# Tuning a minibinder against a bacterial dehydratase

The target is a dehydratase from Pseudomonadota, possibly a single domain of it.

Target sequence: MSRKDVSQLRFRELKVGDRFHLGERTLRREEMIEFASKYDPQPFHLEDAATREHPLFERMSASGWHSALVLHLFIADFWKRTKLRGLAGAGVSEIKWATPVYAGEPLHGEMEIEMVRVSASKPGLGLVTMCATLHKADGQLATRLKITGVFESD

Starting binder sequence: HHDDDEEAARAEAELDNFRSLFQQFFLGDDDDGNGLSKEEKEEALKAFDSFADFLRDLAKKGKITASEVFDLMNRFFDEFDEWLKNR

The two are predicted to dock like this:
Amino acid sequence: MSRKDVSQLRFRELKVGDRFHLGERTLRREEMIEFASKYDPQPFHLEDAATREHPLFERMSASGWHSALVLHLFIADFWKRTKLRGLAGAGVSEIKWATPVYAGEPLHGEMEIEMVRVSASKPGLGLVTMCATLHKADGQLATRLKITGVFESD
Amino acid sequence: HHDDDEEAARAEAELDNFRSLFQQFFLGDDDDGNGLSKEEKEEALKAFDSFADFLRDLAKKGKITASEVFDLMNRFFDEFDEWLKNR
């Protein structure tokens, strides 16, 4: 299920293997510095000069936590466009920072549904496992987040 | 191999996540509405742990991927759901 209007999507219609486009984002240098200054103040997230001899980064890169936040915000915005009601997070089984994210790079998010189950012990609740990925324009993976959310079931 | 170790770690993370989900959302505590006795919950968790230990061993030996572990845990949950319906 891809490119479908999701405004009427309900829990009972969600299926394993469903794929969704989440959104697009380009990070600005200033917002990357603002985030890192508060939450991940490493020199290579604050200024280009700190990356001169860095083995992994060509220039100032976004905090990995910032890229995970972008992807999580995509997920949250996606569910707001549906009829599903998210209630809580139930766990994260993977965060992978596959490649650096740089200012000015167009990013896009995708999500695949890997589990949809009604809770056996908590009436009216369901579990959805999402594998969400953040990609660069050429398709290269930047960040993967595998997360299970709790939703109202129907 | 290094790739095998990384894959085994991913499998372990999947098994840990499923165990948490199983306890919270399938077995529940004494106040949850699934109707299982304490003894039934203990037996179900033991069955889960036995199967998870088997899968963990296969993953450490490089004989199963984390994706396959995920799929097999989903099948375990399917079997549990069916058992609940028929008890």
């Amino acid at each position: 299920m891809s490119r479908k209007d999701v405004s009427q999507l309900r829990f009972r219609e969600l299926k394993v293997g469903d794929r969704f486009h989440l959104g697009e984002r380009t990070l600005r240098r200033e917002e990357m510095i603002e985030f890192a200054s508060k939450y991940d103040p490493q020199p290579f997230h604050l200024e280009d000069a700190a990356t001169r001899e860095h083995p992994l980064f060509e220039r100032m890169s976004a905090s990995g936590w910032h890229s995970a936040l972008v992807l999580h915000l995509f997920i949250a915005d996606f569910w707001k466009r549906t009829k599903l009601r998210g209630l809580a997070g139930a766990g994260v089984s993977e965060i992978k920072w596959a490649t650096p994210v740089y200012a000015g790079e167009p990013l896009h998010g995708e999500m695949e549904i890997e589990m949809v189950r009604v809770s056996a012990s908590k009436p009216g609740l369901g579990l959805v496992t999402m594998c969400a990925t953040l990609h660069k324009a050429d398709g290269q993976l930047a960040t993967r987040l595998k997360i299970t959310g709790v939703f109202e079931s129907d | 191999h290094h790739d095998d170790d990384e894959e085994a770690a991913r499998a372990e993370a999947e098994l840990d996540n499923f165990r948490s989900l199983f306890q919270q959302f399938f077995l529940g505590d004494d106040d949850d509405g699934n109707g299982l006795s304490k003894e039934e919950k203990e037996e179900a968790l033991k069955a889960f742990d036995s199967f998870a230990d088997f899968l963990r061993d296969l993953a450490k030996k490089g004989k199963i991927t984390a994706s396959e572990v995920f799929d097999l845990m989903n099948r375990f949950f399917d079997e549990f759901d069916e058992w609940l319906k028929n008890r």

Every structure and binding effect described here comes from computation rather than measurement.

## 1. Positions 26, 28, 77 and 84

The starting binder, our first template, receives four changes: F to Y at position 26, G to S at 28, F to D at 77 and L to M at 84. F26, in helix 1, rests against the target's R117, A120 and L127, and F77, in helix 3, against R117. G28 and L84 only graze the target's S121 and A120, respectively.

The mutant scores far below the template and cannot be placed reliably on the target. Losing the F77 ring may matter, but no change can be blamed individually.

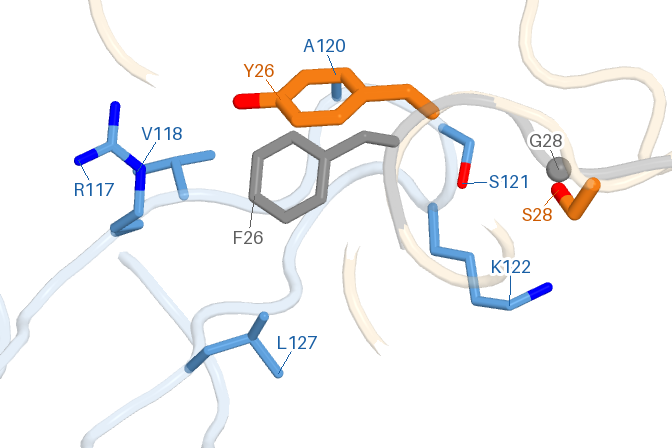
F to Y at 26 and G to S at 28, overlaid on the template's pose near target R117, A120, S121 and L127, with old side chains gray, new ones orange and target residues blue. The close-ups each come from a single predicted structure, whose polar contacts are dashed; some don't hold up in repeat predictions, and the text doesn't count them.

## 2. Position 78

D to E at position 78 lengthens a helix 3 side chain that forms a salt bridge with the target's R117.

This is predicted to be severely damaging, leaving no dependable binding mode. The charge is unchanged, so the bridge may need aspartate's shorter reach.

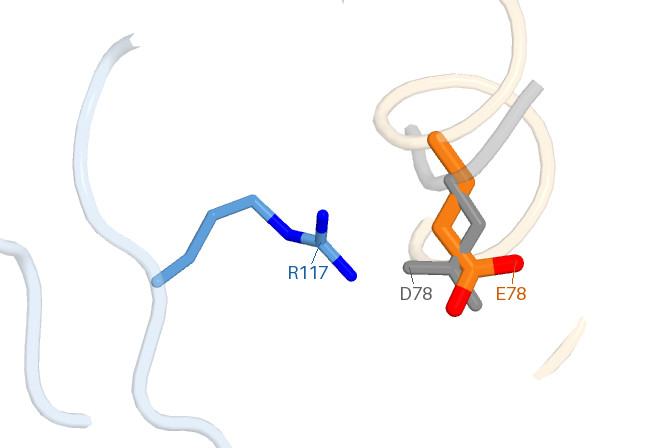
D to E at 78, beside target R117.

## 3. Position 17

N17, in helix 1, lies against S93 on a target strand. The change is N to S at position 17.

The mutant scores far below the template, and its placement becomes uncertain. Serine may be too small to fill the space against the strand.

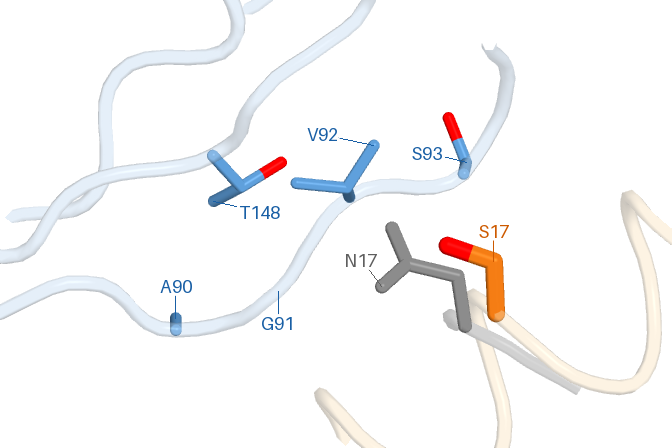
N to S at 17, near target G91 and S93.

## 4. Positions 14, 26, 27 and 78

This mutant combines E to V at position 14, F to D at 26, L to Y at 27 and D to R at 78. On the target, E14 pairs with K146 and D78 with R117, while F26 covers R117, A120 and L127, and L27 brushes S121.

Together they are predicted to destabilize the complex greatly, and no convincing arrangement emerges. Removing both acids and putting a positive charge opposite R117 are plausible causes, though neither is isolated here.

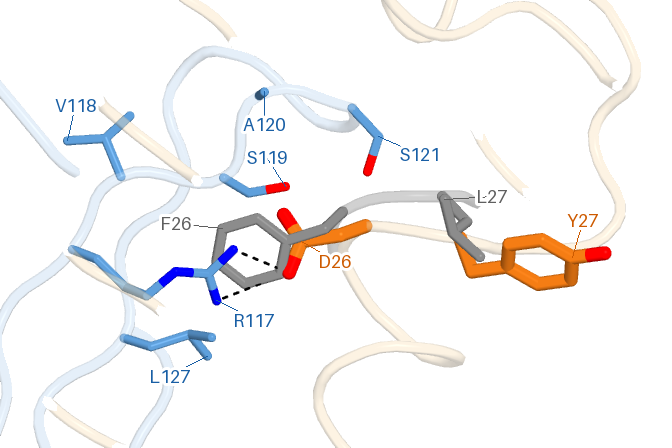
F to D at 26 and L to Y at 27, near target R117, A120, S121 and L127.

## 5. Position 32

D to N at position 32 neutralizes a binder loop residue that touches the target's S121 and forms a salt bridge with K122.

The change is predicted to be tolerated, with no real gain, so the template stays. N32 still meets S121 but loses the bridge, which suggests that this charge pair contributes little.

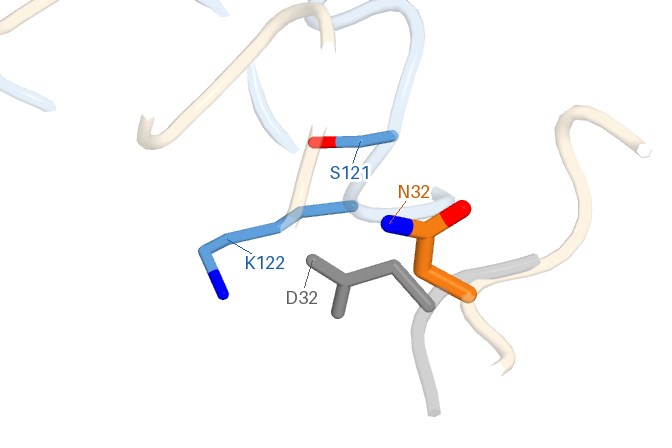
D to N at 32, with target S121 and K122.

## 6. Position 80

F80, in helix 3, makes only glancing contact with the target's A120. Here we have F to I at position 80.

The mutant scores level with the template and is not kept. I80 has no lasting target contact, and the binder's F26 lets go of the target's L127. Neither contact appears essential.

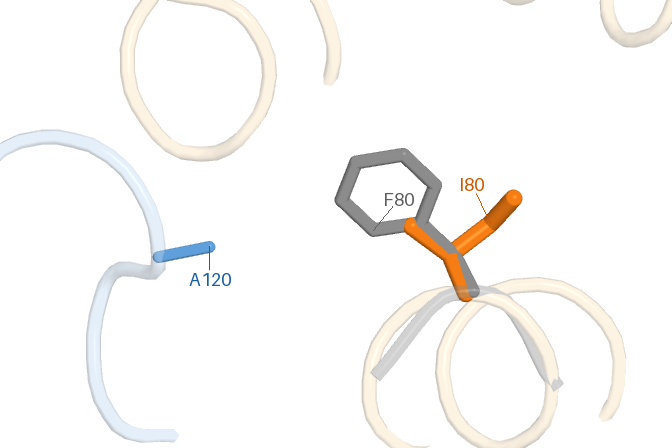
F to I at 80, near target A120.

## 7. Position 17

N to L at position 17 puts a hydrophobic side chain where asparagine meets the target's S93.

The mutant is predicted to bind more tightly and becomes the template. L17 settles against the target's G91, while the binder's E14 gains a hydrogen bond to S93. Glycine has no side chain, so it probably leaves a shallow space that leucine fills better than asparagine or serine can.

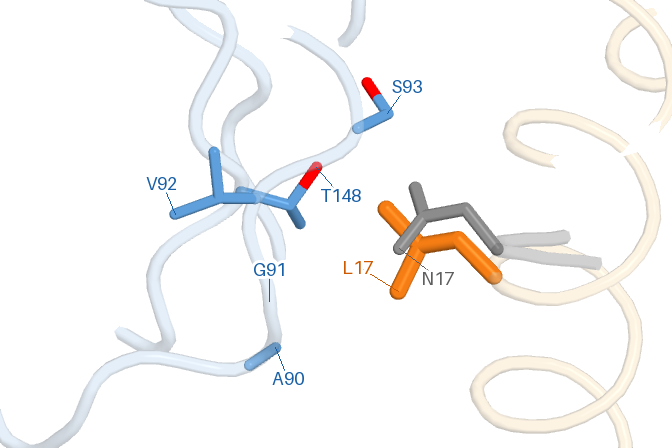
N to L at 17, beside target G91 and S93.

## 8. Positions 21, 26, 34 and 81

The changes are L to N at position 21, F to Q at 26, N to H at 34 and D to L at 81. On the target, L21 sits against L127 and T148, F26 against R117, A120 and L127, and N34 against S121. D81 forms a salt bridge with R117.

The combination is predicted to be highly damaging, with no trustworthy docking position. Making a hydrophobic contact polar and removing a salt bridge could both hurt, but their effects cannot be separated.

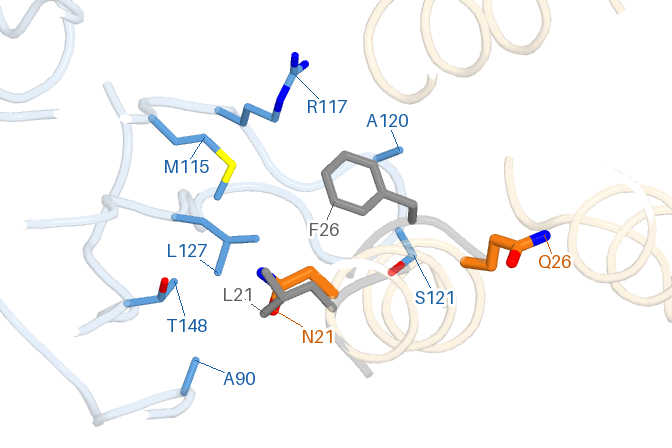
L to N at 21 and F to Q at 26, overlaid on the template's pose near target R117, A120, L127 and T148.

## 9. Position 34

N to D at position 34 adds a negative charge to a binder loop residue that leans on the target's S121.

Weaker binding is predicted. D34 hardly reaches S121, and the binder's G33 loses its backbone hydrogen bond to that serine, although E14 gains contact with the target's K146. Extra charge in an already acidic loop may shift it away from the target.

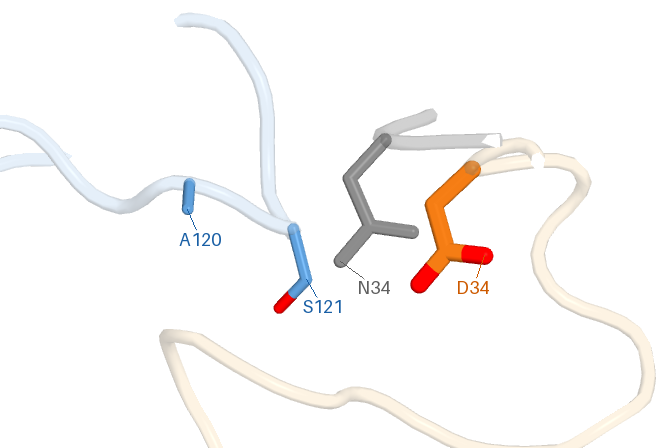
N to D at 34, near target A120 and S121.

## 10. Position 67

S to D at position 67 alters a helix 3 residue with no persistent target contact.

This is predicted to be advantageous, and the mutant takes over as template, carrying L17 and D67. The aspartate makes no persistent contact either, so the contacts do not explain the gain.

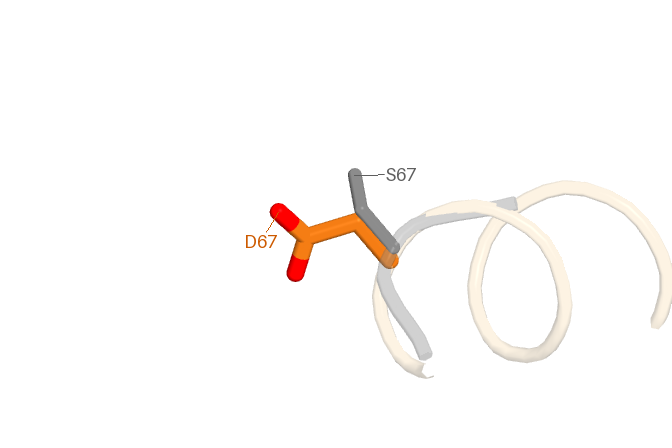
S to D at 67, with no target residue close enough to draw.

## 11. Position 32

D to S at position 32 shortens the loop residue that meets the target's S121 and pairs with K122.

The mutant scores about the same as the template, which stays. S32 loses touch with the target, and the binder's N34 slips off S121. As with asparagine here, the salt bridge looks dispensable.

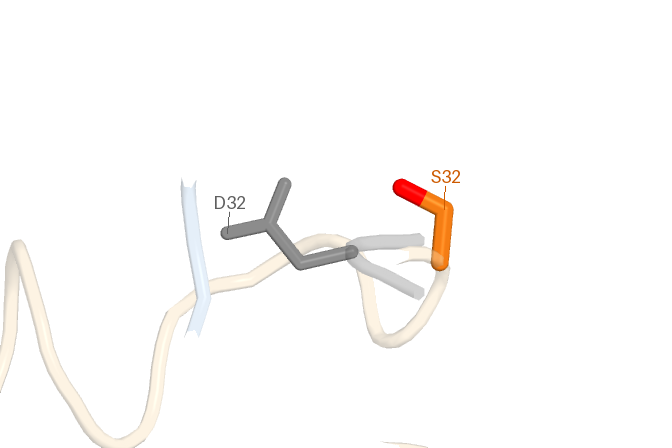
D to S at 32, with the old binder overlaid on the new pose and no target residue close enough to draw.

## 12. Position 33

G to A at position 33 adds a methyl group to a binder loop residue that lies lightly against the target's S121.

Predicted binding is essentially unchanged, and the alanine is not carried forward. A33 reaches the target's P123, while the binder's N34 loses contact with S121, perhaps an even trade.

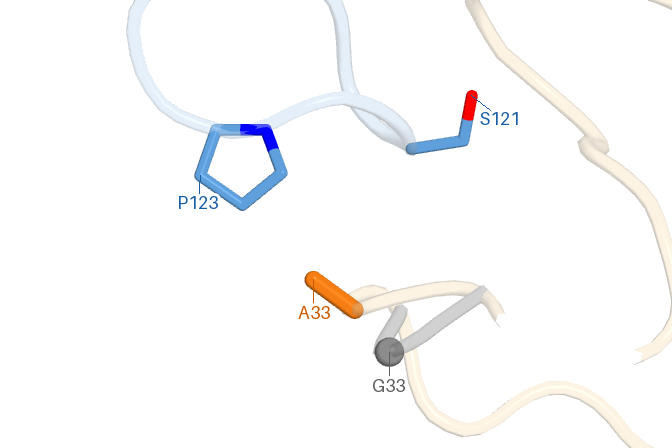
G to A at 33, with target S121 and P123.

## 13. Positions 23, 26, 32 and 34

This mutant has Q to I at position 23, F to E at 26, D to S at 32 and N to T at 34. Q23, in helix 1, has no regular target contact. F26 lies against the target's R117, A120 and L127, D32 meets S121 and K122, and N34 touches S121.

The set is predicted to stabilize the complex, and all four changes enter the template. E26 hydrogen bonds to the backbone of the target's A120, T34 rests on S121, S32 just skims it, and I23 stays clear. The binder's Q24 gains a backbone hydrogen bond with K122, while F25 loses contact with K122 and N74 loses a backbone hydrogen bond with R117.

Better hydrogen bonding to this target loop may outweigh the lost ring. Serine at 32 made no difference alone, but none of the other changes can be singled out.

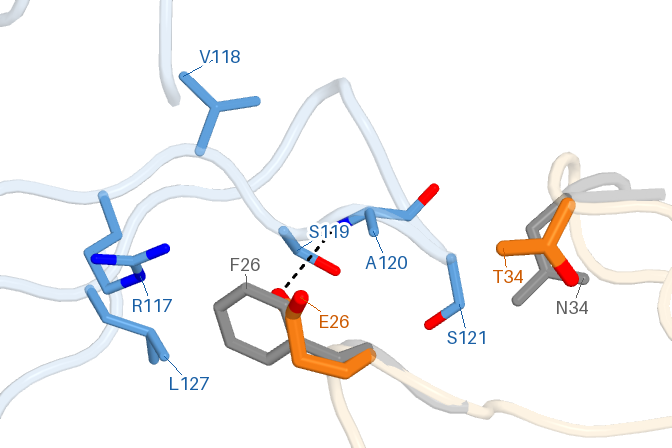
F to E at 26 and N to T at 34, near target R117, A120, S121 and L127.

## 14. Position 77

F to Y at position 77 adds a hydroxyl to the helix 3 ring that lies against the target's R117.

The mutant scores below the template. Y77 keeps that contact, but the binder's L21 loses the target's T148, and E26 loses its hydrogen bond to A120. Accommodating the hydroxyl may nudge helix 1 out of place.

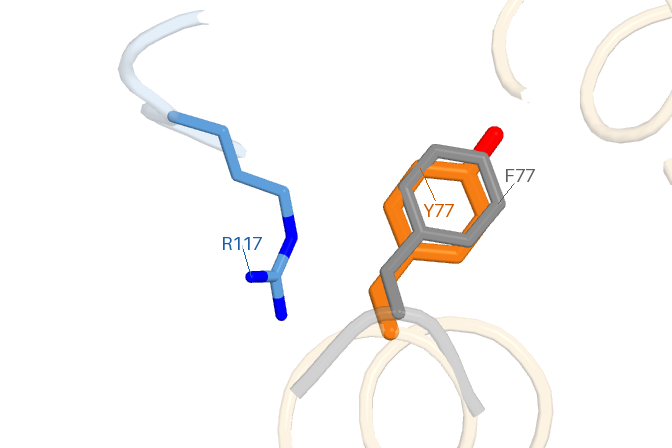
F to Y at 77, against target R117.

## 15. Position 17

L to W at position 17 enlarges the side chain sitting over the target's G91.

The mutant is predicted to bind much more weakly. W17 spreads across the target's A90, G91, S93 and T148, yet the binder's R10 loses contact with E94, and A13 and E14 both lose S93. The bulky ring probably props this end of helix 1 away from the strand, so touching more residues need not mean fitting better.

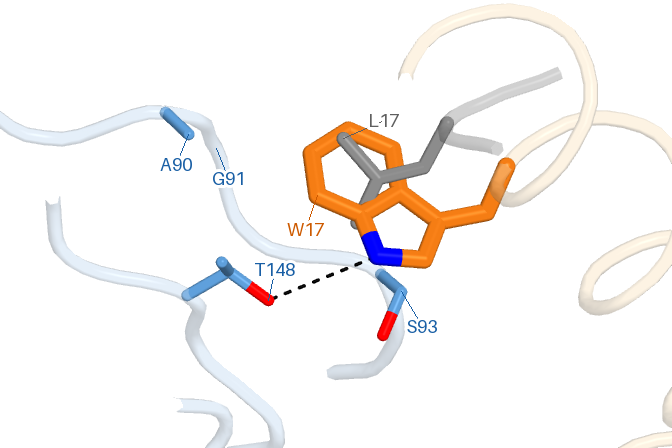
L to W at 17, over target A90, G91, S93 and T148.

## 16. Positions 10, 14, 74 and 81

Here the changes are R to A at position 10, E to D at 14, N to F at 74 and D to E at 81. R10, E14 and D81 form salt bridges with the target's E94, K146 and R117, respectively. E14 also hydrogen bonds to S93, while N74 touches M115 and hydrogen bonds to R117.

The result scores far below the template, with no reliable bound structure. Each change removes or resizes a polar partner, so the damage may be shared.

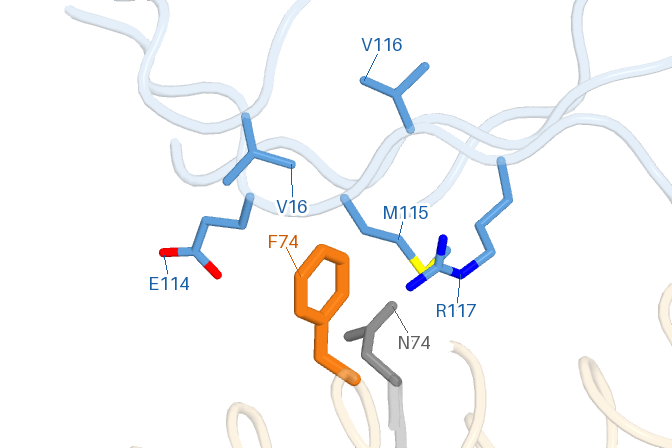
N to F at 74, near target E114, M115 and R117.

## 17. Position 14

E to Q at position 14 takes the charge off the helix 1 residue that pairs with the target's K146 and hydrogen bonds to S93.

The change is predicted to destabilize the complex. Q14 only grazes K146, and the binder's R10 and A13 lose their close contacts with E94 and S93. Glutamine is nearly the same shape as glutamate, so the charge is probably what matters.

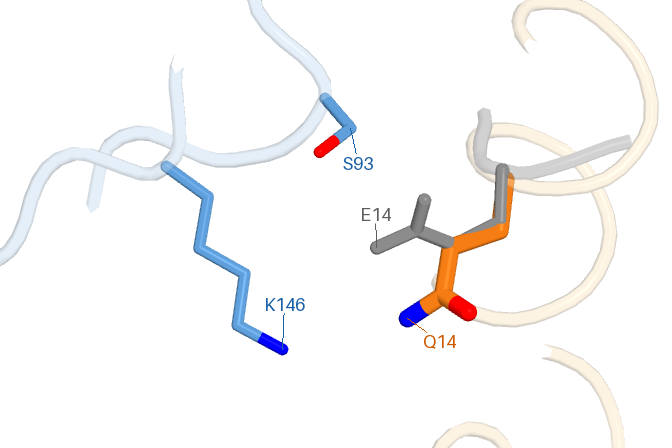
E to Q at 14, with target S93 and K146.

## 18. Position 14

E to I at position 14 places a branched hydrophobic side chain where glutamate engages the target's S93 and K146.

This mutant is predicted to bind more weakly than the template. I14 makes no sustained target contact, the binder's R10 loses its close contact with E94, and F70 comes off K146. Isoleucine can neither pair with lysine nor hydrogen bond through its side chain, which likely loosens this region.

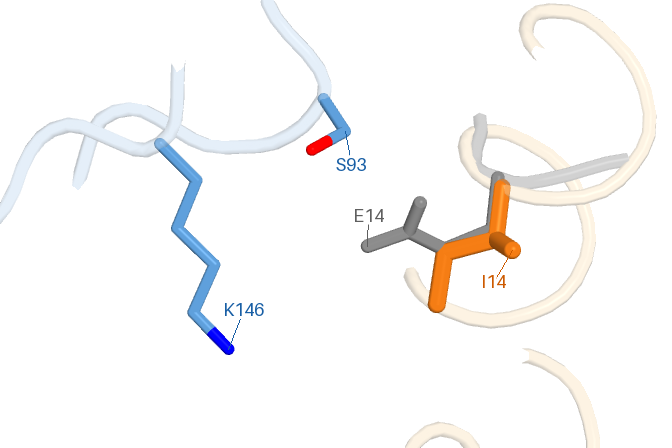
E to I at 14, near target S93 and K146.

## What this target wants

The best design is mutant 13, carrying L17, I23, E26, S32, T34 and D67. It scores far above the starting binder, and its interface is predicted with confidence.

Final binder sequence: HHDDDEEAARAEAELDLFRSLFIQFELGDDDSGTGLSKEEKEEALKAFDSFADFLRDLAKKGKITADEVFDLMNRFFDEFDEWLKNR

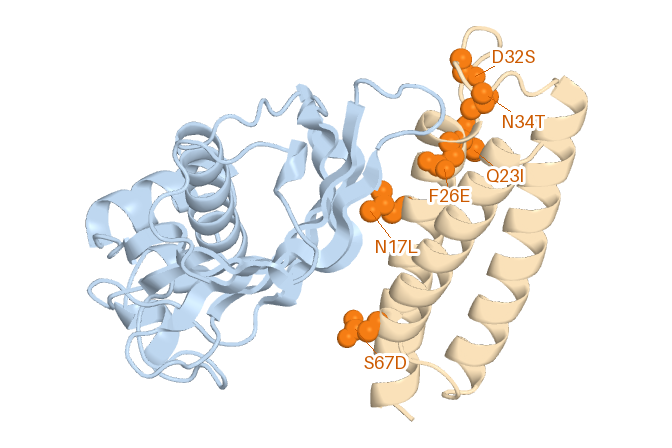
The final complex, with the target pale blue, the binder pale orange and side chains that differ from the start shown as orange spheres.

Along helix 1, the predictions favor glutamate at 14, facing the target's K146 and S93, and a medium-sized hydrophobic residue at 17, over G91. Leucine suits that space, while serine and tryptophan score far lower. The binder's R10 pairs with E94, and F18, L21 and F25 cover a largely hydrophobic patch formed by the target's M115, L127, T148 and V150, though none of these binder positions is tested alone.

On helix 3, the binder's N74, F77, D78 and D81 surround the target's R117, and F70 lies against E114, T129 and K146. The predictions favor phenylalanine over tyrosine at 77 and aspartate over glutamate at 78. They also favor aspartate at 67, for reasons the contacts do not reveal.

The target's loop from S119 to K122 is held largely by hydrogen bonds involving backbone atoms, from the binder's Q24, F25, E26 and G33. Positions 32, 33 and 80 tolerate the changes tried, and position 34 fares better with a neutral polar residue than with aspartate.

Above all, the predictions argue against removing the charge at 14, underfilling or overfilling position 17, and lengthening the side chains at 77 and 78, even by a conservative change.